Student: How does a binder grip a mostly helical surface where nonpolar side chains lie among charged ones? Covering the former is usually helpful, but stripping water from the latter has a cost. Here that surface belongs to the FAD assembly factor SdhE from Celeribacter.

The target sequence is: MTETHEHRLKRIKIRAWRRGIKEMDLLIGGYADAHLAAMTVEELDAFEHMMDENDQDLLSWVTHQEPTPAHFKVMLDKVVAFADPKLWLK

The starting nanobody, numbered sequentially along its chain, is: EVQLVESGGGVVQPGGSLRLSCAASGFLSSYLFLSWVRQAPGKGPEWVSWILTVTGKTFYADSVKGRFTISRDNSKNTLYLQMNSLRPEDTALYYCATDYLLEGFPSSSSQGTLVTVSS

Predicted structure:
């Protein structure tokens, strides 16, 4: 039985906000809240694959402590570029 | 893990300037954003300014926009808040922070630096 698009989006949104560190909740969850409904299937696939990664690794990549793997770079750059603490602190 | 020590507070007249510093025991670049928070006597904490470490993007509360400037110096591992055109309502205990949430703030690890704007 195939997961519906609506169920996929709800599942991804829950995962985006249930991270192991608060920085990733805000960064990934905030991006999901704003963009998830407009993502193509290819973008959803990329977003989910990124979210499969360990939060400490994700943090190390976005803060440039480690080089970002090439296959995550496009999606992570978009997530970081969207980041706006004013939107998170309301 | 990281210890944050604020300094540079003091007593100044209205219209005066101060520069606050925040020294850290760990690398500030490893945090996603850095901020200044203030708490006036008898009031709850208030976000003052933010900086995203990766992009250098800065944000300010409307009450301080145009008067305060957040910056950092990675070589000194230090966060700054330049405060100009100070007003009596800017009187508060000022903290630097690496956390996005005001719930439970201030944490038990921070002393802050006191700014008093008075004649």
């Amino acid at each position: 039985m195939t997961e519906t698009h609506e169920h996929r989006l709800k599942r991804i949104k829950i995962r985006a906000w249930r991270r192991g560190i608060k920085e990733m909740d805000l960064l990934i969850g905030g991006y999901a809240d704003a963009h998830l409904a407009a993502m193509t299937v290819e973008e959803l696939d990329a977003f989910e694959h990124m979210m499969d990664e360990n939060d400490q690794d994700l943090l190390s990549w976005v803060t440039h402590q480690e080089p970002t793997p090439a296959h995550f770079k496009v999606m992570l750059d978009k997530v970081v570029a969207f980041a706006d603490p004013k939107l998170w602190l309301k | 893990e990281v210890q944050l020590v604020e300094s540079g507070g003091g007593v100044v007249q209205p219209g005066g300037s101060l520069r606050l510093s925040c020294a850290a025991s760990g690398f500030l670049s490893s945090y996603l954003f850095l901020s200044w928070v203030r708490q006036a006597p008898g009031k709850g904490p208030e976000w003052v300014s933010w900086i995203l470490t990766v992009t250098g993007k800065t944000f300010y509360a409307d009450s301080v926009k145009g008067r305060f400037t957040i910056s950092r110096d990675n070589s000194k591992n230090t966060l700054y808040l330049q405060m100009n055109s100070l007003r009596p309502e800017d009187t508060a205990l000022y903290y630097c922070a690496t956390d996005y949430l005001l719930e439970g703030f201030p944490s038990s690890s921070s002393q802050g630096t006191l700014v008093t704007v008075s004649s």

Tutor: Initially, binder Leu32 and Tyr100 lie against target Glu23, while binder Phe33, Trp47, Trp50 and Phe59 cover the target stretch from Asp84 to Leu89. We compare each design with the incumbent, the best so far. All structures and binding effects here are computed, and would need experiments to confirm them.

Student: What does S30H+Y100P do?

Tutor: It is predicted to improve binding and becomes the incumbent. Binder His30 meets target Gln65, as serine does. Pro100 keeps target Leu26 and Trp88 but trades Glu23 and Pro85 for Lys22, and binder Leu101 gains target Leu26. Proline may steady the loop, though neither mutation can be credited separately.

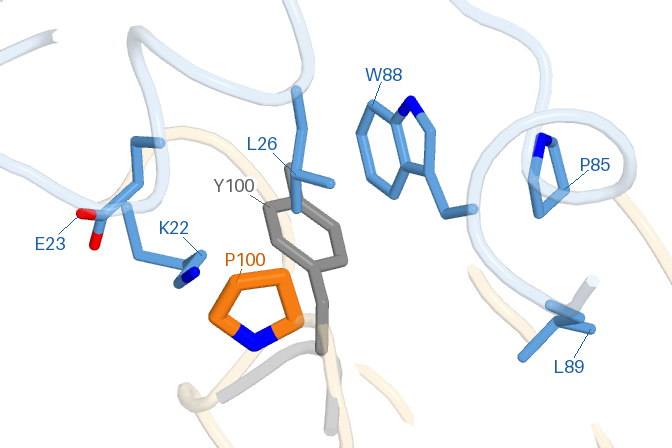
Y100P near target Lys22, Leu26 and Trp88, with the old side chain gray, the new orange and target residues blue. Each close-up shows one of several predicted models, with close polar atoms joined by dashes; some don't hold up in repeat predictions, and the text doesn't count them.

Student: And L52I?

Tutor: This is computed to be favorable and is carried forward. Binder residue 52 moves from target Val80 to Ala83, while binder Leu32, Phe33 and Trp47 gain target Val62, Glu23 and Lys86, respectively. Branching nearer the backbone may adjust how the neighbors sit.

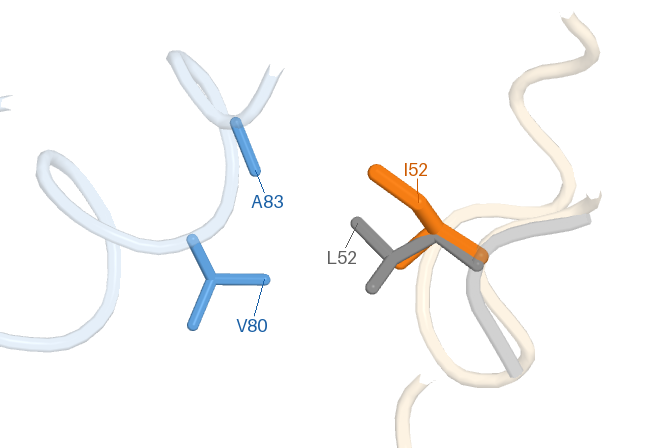
L52I beside target Val80 and Ala83.

Student: What about H30E+L32V+F33H+I52V?

Tutor: It is predicted to impair binding greatly, leaving no reliable bound arrangement. In the incumbent, Leu32 touches target Leu27, Val62 and Thr63, and Phe33 touches target Glu23 and Trp88. Smaller or more polar replacements plausibly erode that packing.

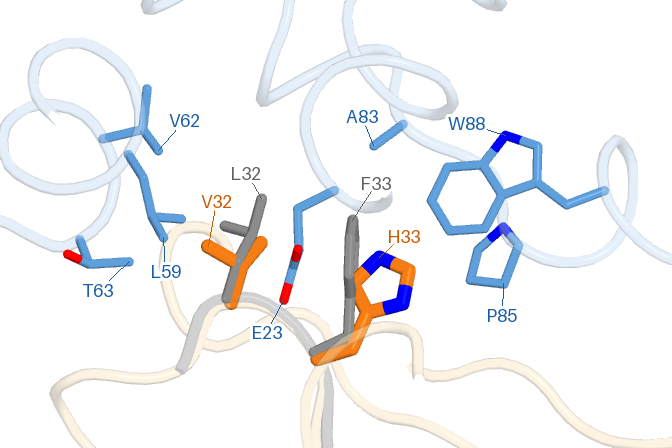
L32V+F33H overlaid on the incumbent's pose, near target Glu23, Val62 and Trp88.

Student: How does I52Y fare?

Tutor: It is computed to be unfavorable. Tyrosine keeps target Ala83 and adds packing and a backbone hydrogen bond at Val80. Neighboring contacts rearrange, however, with binder Leu32 losing target Leu27 and binder Val54 losing target His64. Accommodating the ring may cost more than it earns.

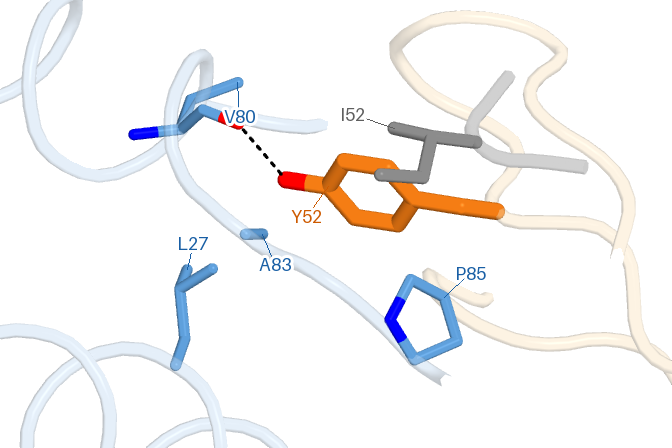
I52Y near target Leu27, Val80 and Ala83.

Student: And L32I?

Tutor: Predicted binding is essentially unchanged, so the incumbent stays. Isoleucine keeps target Val62 and exchanges Leu27 and Thr63 for Glu23 and Leu59. Binder Glu103 also gains a salt bridge to target Lys22, without a net benefit.

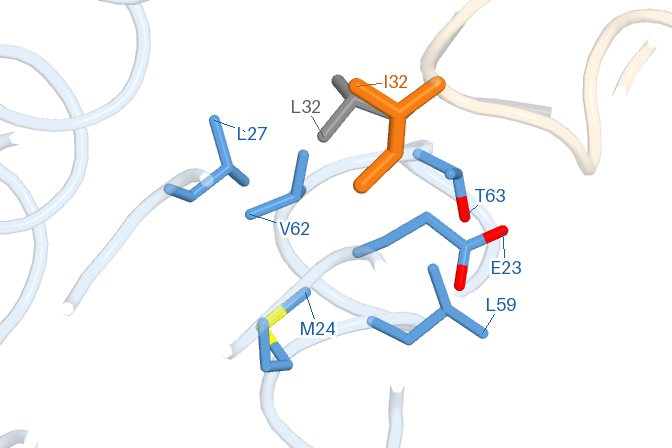
L32I among target Glu23, Leu27, Leu59 and Val62.

Student: What happens with L32I+W50Y+I52L+K57T?

Tutor: The combination is predicted to impair binding. Binder residues 32, 50 and 52 all gain target Trp88, but target Lys86 loses its contact with binder Trp47 and its hydrogen bond to binder Tyr60's backbone. Thr57 also lacks lysine's glancing contact with target Ala81 and Ala83. These losses may outweigh the gains.

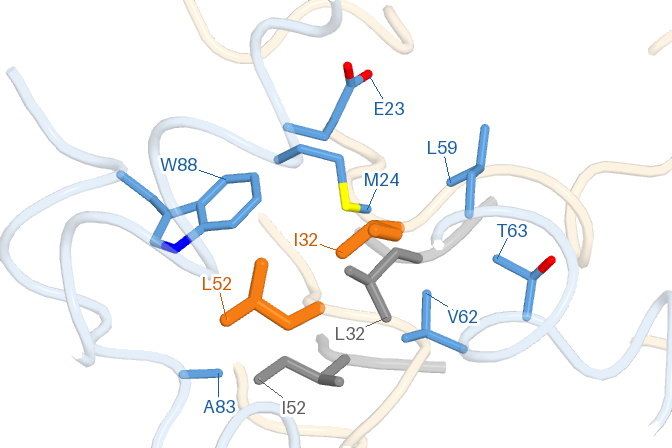
L32I+I52L near target Leu59, Ala83 and Trp88.

Student: What about I52M?

Tutor: It is computed to be about neutral and is not kept. Methionine, also nonpolar, preserves the contact with target Ala83. Binder Lys57 gains a hydrogen bond to target Ala81's backbone, perhaps offsetting lost contacts with target Val62 and Lys86.

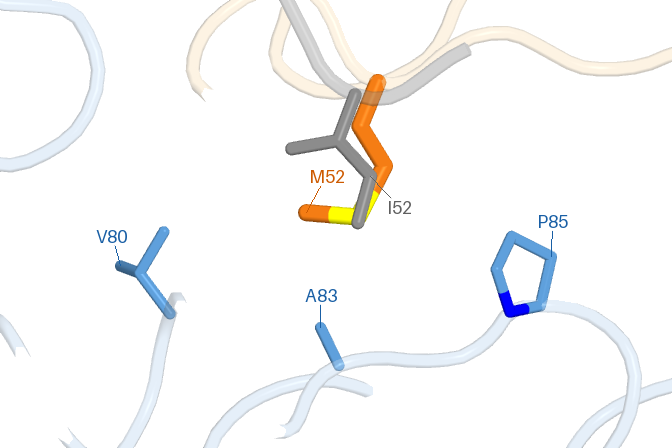
I52M beside target Val80, Ala83 and Pro85.

Student: And F33N?

Tutor: This is computed to be strongly unfavorable, and no dependable complex emerges. The single mutation isolates binder Phe33, whose ring rests against target Glu23 and Trp88. A small polar amide probably cannot replace that broad surface.

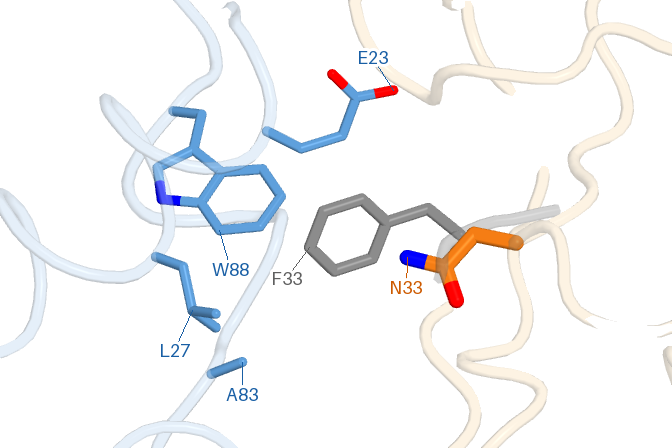
F33N overlaid on the incumbent's pose, near target Glu23 and Trp88.

Student: How about F33Y+I52T?

Tutor: It is predicted to impair binding severely, with no trustworthy placement. Both mutations put hydroxyls where nonpolar side chains meet the target, at Glu23 and Trp88 and at Ala83. Burying either without a partner could be costly.

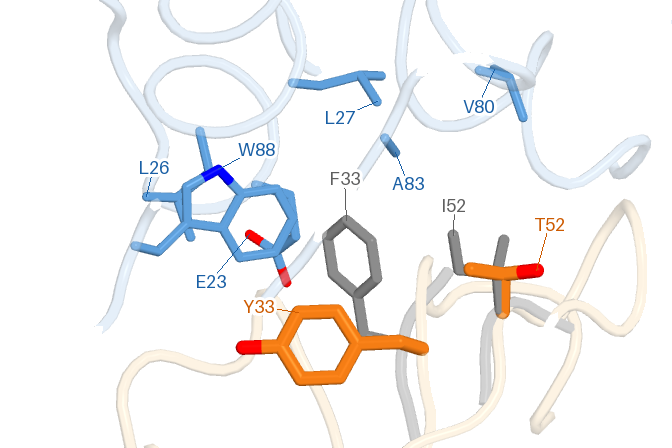
F33Y+I52T overlaid on the incumbent's pose, near target Glu23, Ala83 and Trp88.

Student: What does F33R+K57V give?

Tutor: A large predicted impairment, again without a credible complex. Arginine might seem a match for target Glu23, but it removes the ring lying against target Trp88. That fits the F33N result, although losing binder Lys57 may contribute.

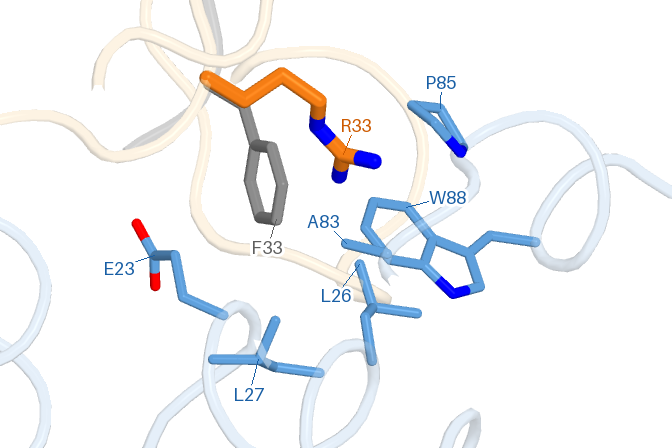
F33R overlaid on the incumbent's pose, near target Glu23 and Trp88.

Student: And H30N+P100L?

Tutor: The pair is computed to be highly unfavorable, and its contacts cannot be assigned reliably. The incumbent's His30 meets target Gln65, and its Pro100 meets target Leu26 and Trp88. Leucine remains nonpolar, so proline's shape or rigidity may matter, but H30N could also be responsible.

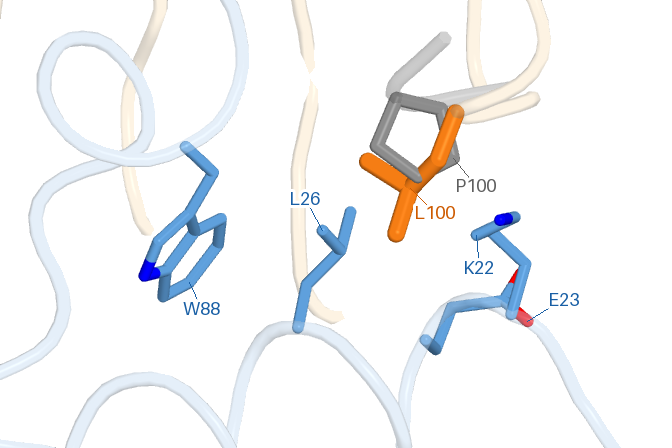
P100L near target Lys22, Leu26 and Trp88.

Student: What about W50Q+T55D?

Tutor: It is predicted to impair binding sharply, leaving the nanobody's position uncertain. Glutamine removes the large ring covering target Pro85 and Leu89, and aspartate puts a charge where threonine grazes target Val80. Either could suit these nonpolar neighbors poorly.

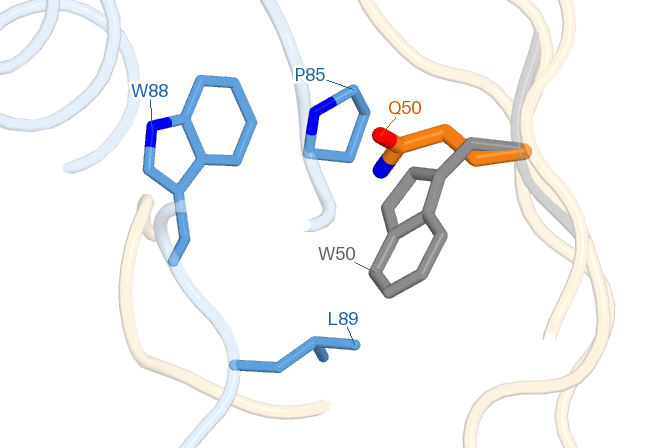
W50Q overlaid on the incumbent's pose, near target Pro85, Trp88 and Leu89.

Student: How does H30S+I52L+T55N+P106W do?

Tutor: It is computed to be unfavorable. Ser30 only brushes target Gln65, Leu52 moves from target Ala83 to Val80, Asn55 makes marginal contact, and Trp106 makes none that lasts. Binder Leu32 and Phe33 lose target Leu27 and Glu23, respectively, which may explain the decline.

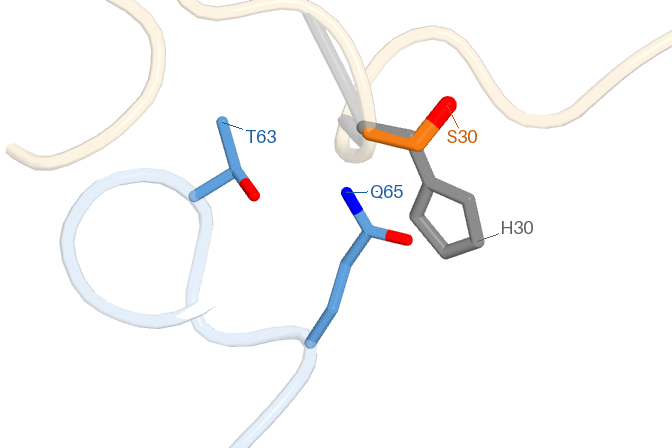
H30S beside target Thr63 and Gln65.

Student: And L32A+I52M?

Tutor: This is predicted to impair binding greatly, and no convincing arrangement remains. Since I52M alone is about neutral, suspicion falls on alanine, probably too short to replace leucine against target Leu27, Val62 and Thr63.

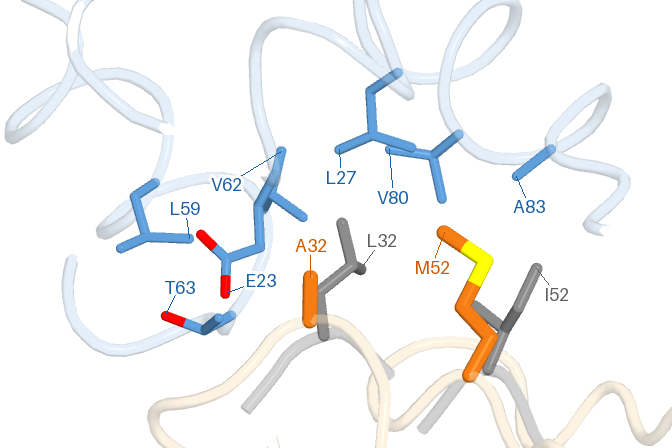
L32A+I52M overlaid on the incumbent's pose, near target Leu27, Val62 and Ala83.

Student: What does T55N do alone?

Tutor: Computed binding stays about level, and the incumbent stands. Asparagine, like threonine, merely skims target Val80, and its amide finds no steady hydrogen bond to the target.

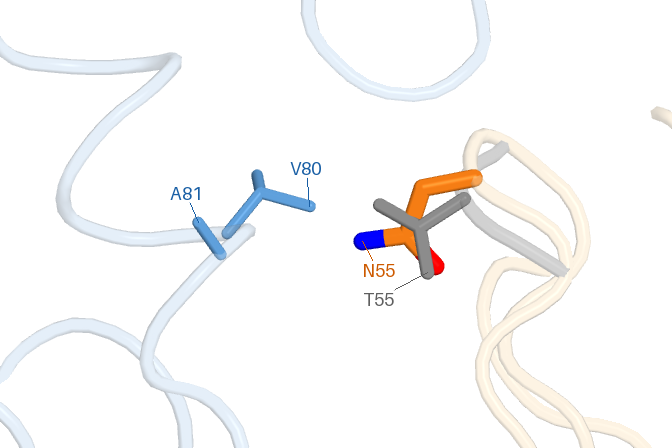
T55N beside target Val80 and Ala81.

Student: What about H30D+I52L+V54L+K57R?

Tutor: It is computed to be very unfavorable, with no reliable complex to inspect. It places a negative charge by target Gln65 and alters side chains facing target His64, Ala81 and Ala83. The contacts do not identify the cause.

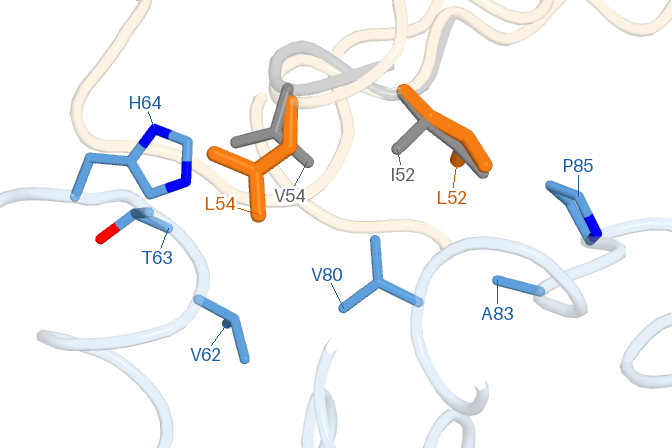
V54L+I52L overlaid on the incumbent's pose, near target His64, Val80 and Ala83.

Student: And S29F+Y31F+L32V+V54I?

Tutor: This design is predicted to impair binding. Both phenylalanines only graze target Thr63, like their predecessors. Ile54 keeps target His64 and adds Val62, Thr63 and Val80, but Val32 gives up target Leu27, Val62 and Thr63 for Glu23. Shortening binder residue 32 may be the larger effect.

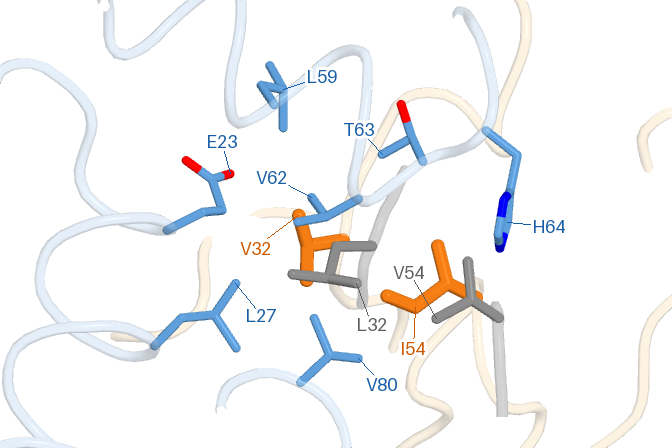
L32V+V54I near target Glu23, Val62, His64 and Val80.

Student: How does L32I+I52L+T55N+S107R fare?

Tutor: It is predicted to improve binding greatly and becomes the incumbent. The nanobody shifts on the target. Ile32 trades target Leu27, Val62 and Thr63 for Glu23 and Leu59, while Leu52 extends from target Ala83 to Asp84, Pro85 and Trp88 as well. Asn55 now hydrogen bonds to the target backbone at Val80 and Ala83, and binder Lys57 does so at Ala81. Binder Trp47 loses target Lys86 and Leu89, and Arg107, like serine, has no stable target contact.

L32I and T55N are each about neutral alone, and I52L appears in several unfavorable designs. The mutations therefore seem to cooperate in the shifted arrangement, although an indirect role for S107R remains possible.

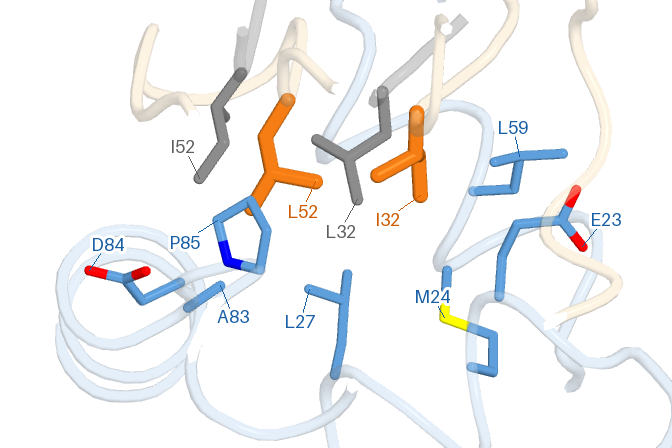
L32I+I52L near target Glu23, Leu59, Ala83 and Pro85.

Student: Which design is best overall?

Tutor: That one, which differs from the start by S30H+L32I+T55N+Y100P+S107R, with residue 52 back to leucine. Its predicted binding is far better than the starting nanobody's, though confidence in the modelled interface is moderate.

Its sequence is: EVQLVESGGGVVQPGGSLRLSCAASGFLSHYIFLSWVRQAPGKGPEWVSWILTVNGKTFYADSVKGRFTISRDNSKNTLYLQMNSLRPEDTALYYCATDPLLEGFPRSSSQGTLVTVSS

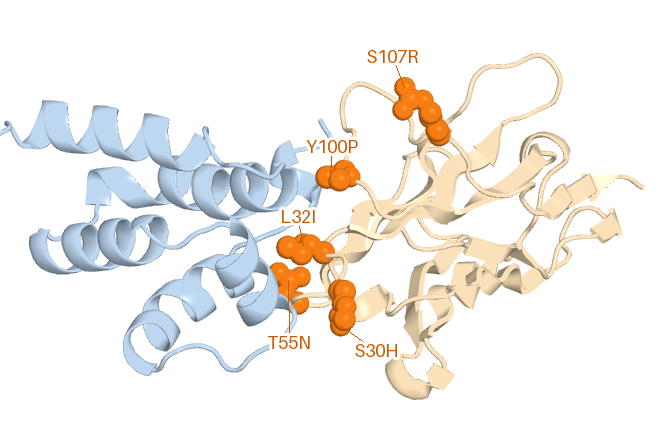
The final complex, with the target pale blue, the binder pale orange and side chains that differ from the start as orange spheres.

Student: So what does this target want from a binder?

Tutor: The predictions favor a nonpolar center bordered by hydrogen bonds to the target backbone. The clearest preference is phenylalanine at binder position 33, against target Glu23, Leu26 and Trp88. Position 32 suits leucine or isoleucine, and position 52 a medium-sized nonpolar side chain by target Ala83, with the best choice depending on its neighbors.

The best design also has binder Trp50 and Phe59 over target Pro85 and Leu89, and binder Pro100 against target Lys22, Glu23 and Leu26, though none is tested alone. Binder Asn55 and Lys57 supply hydrogen bond donors to the backbone of target Val80, Ala81 and Ala83, a pairing that seems to depend on how the nanobody sits.

The predictions argue against polar replacements at binder position 33 and tyrosine at 52. Less directly, they discourage shortening residue 32, replacing Trp50 or Pro100, and placing acids at 30 or 55. They favor side chains that fit together, since an added contact or hydrogen bond often comes with a loss elsewhere.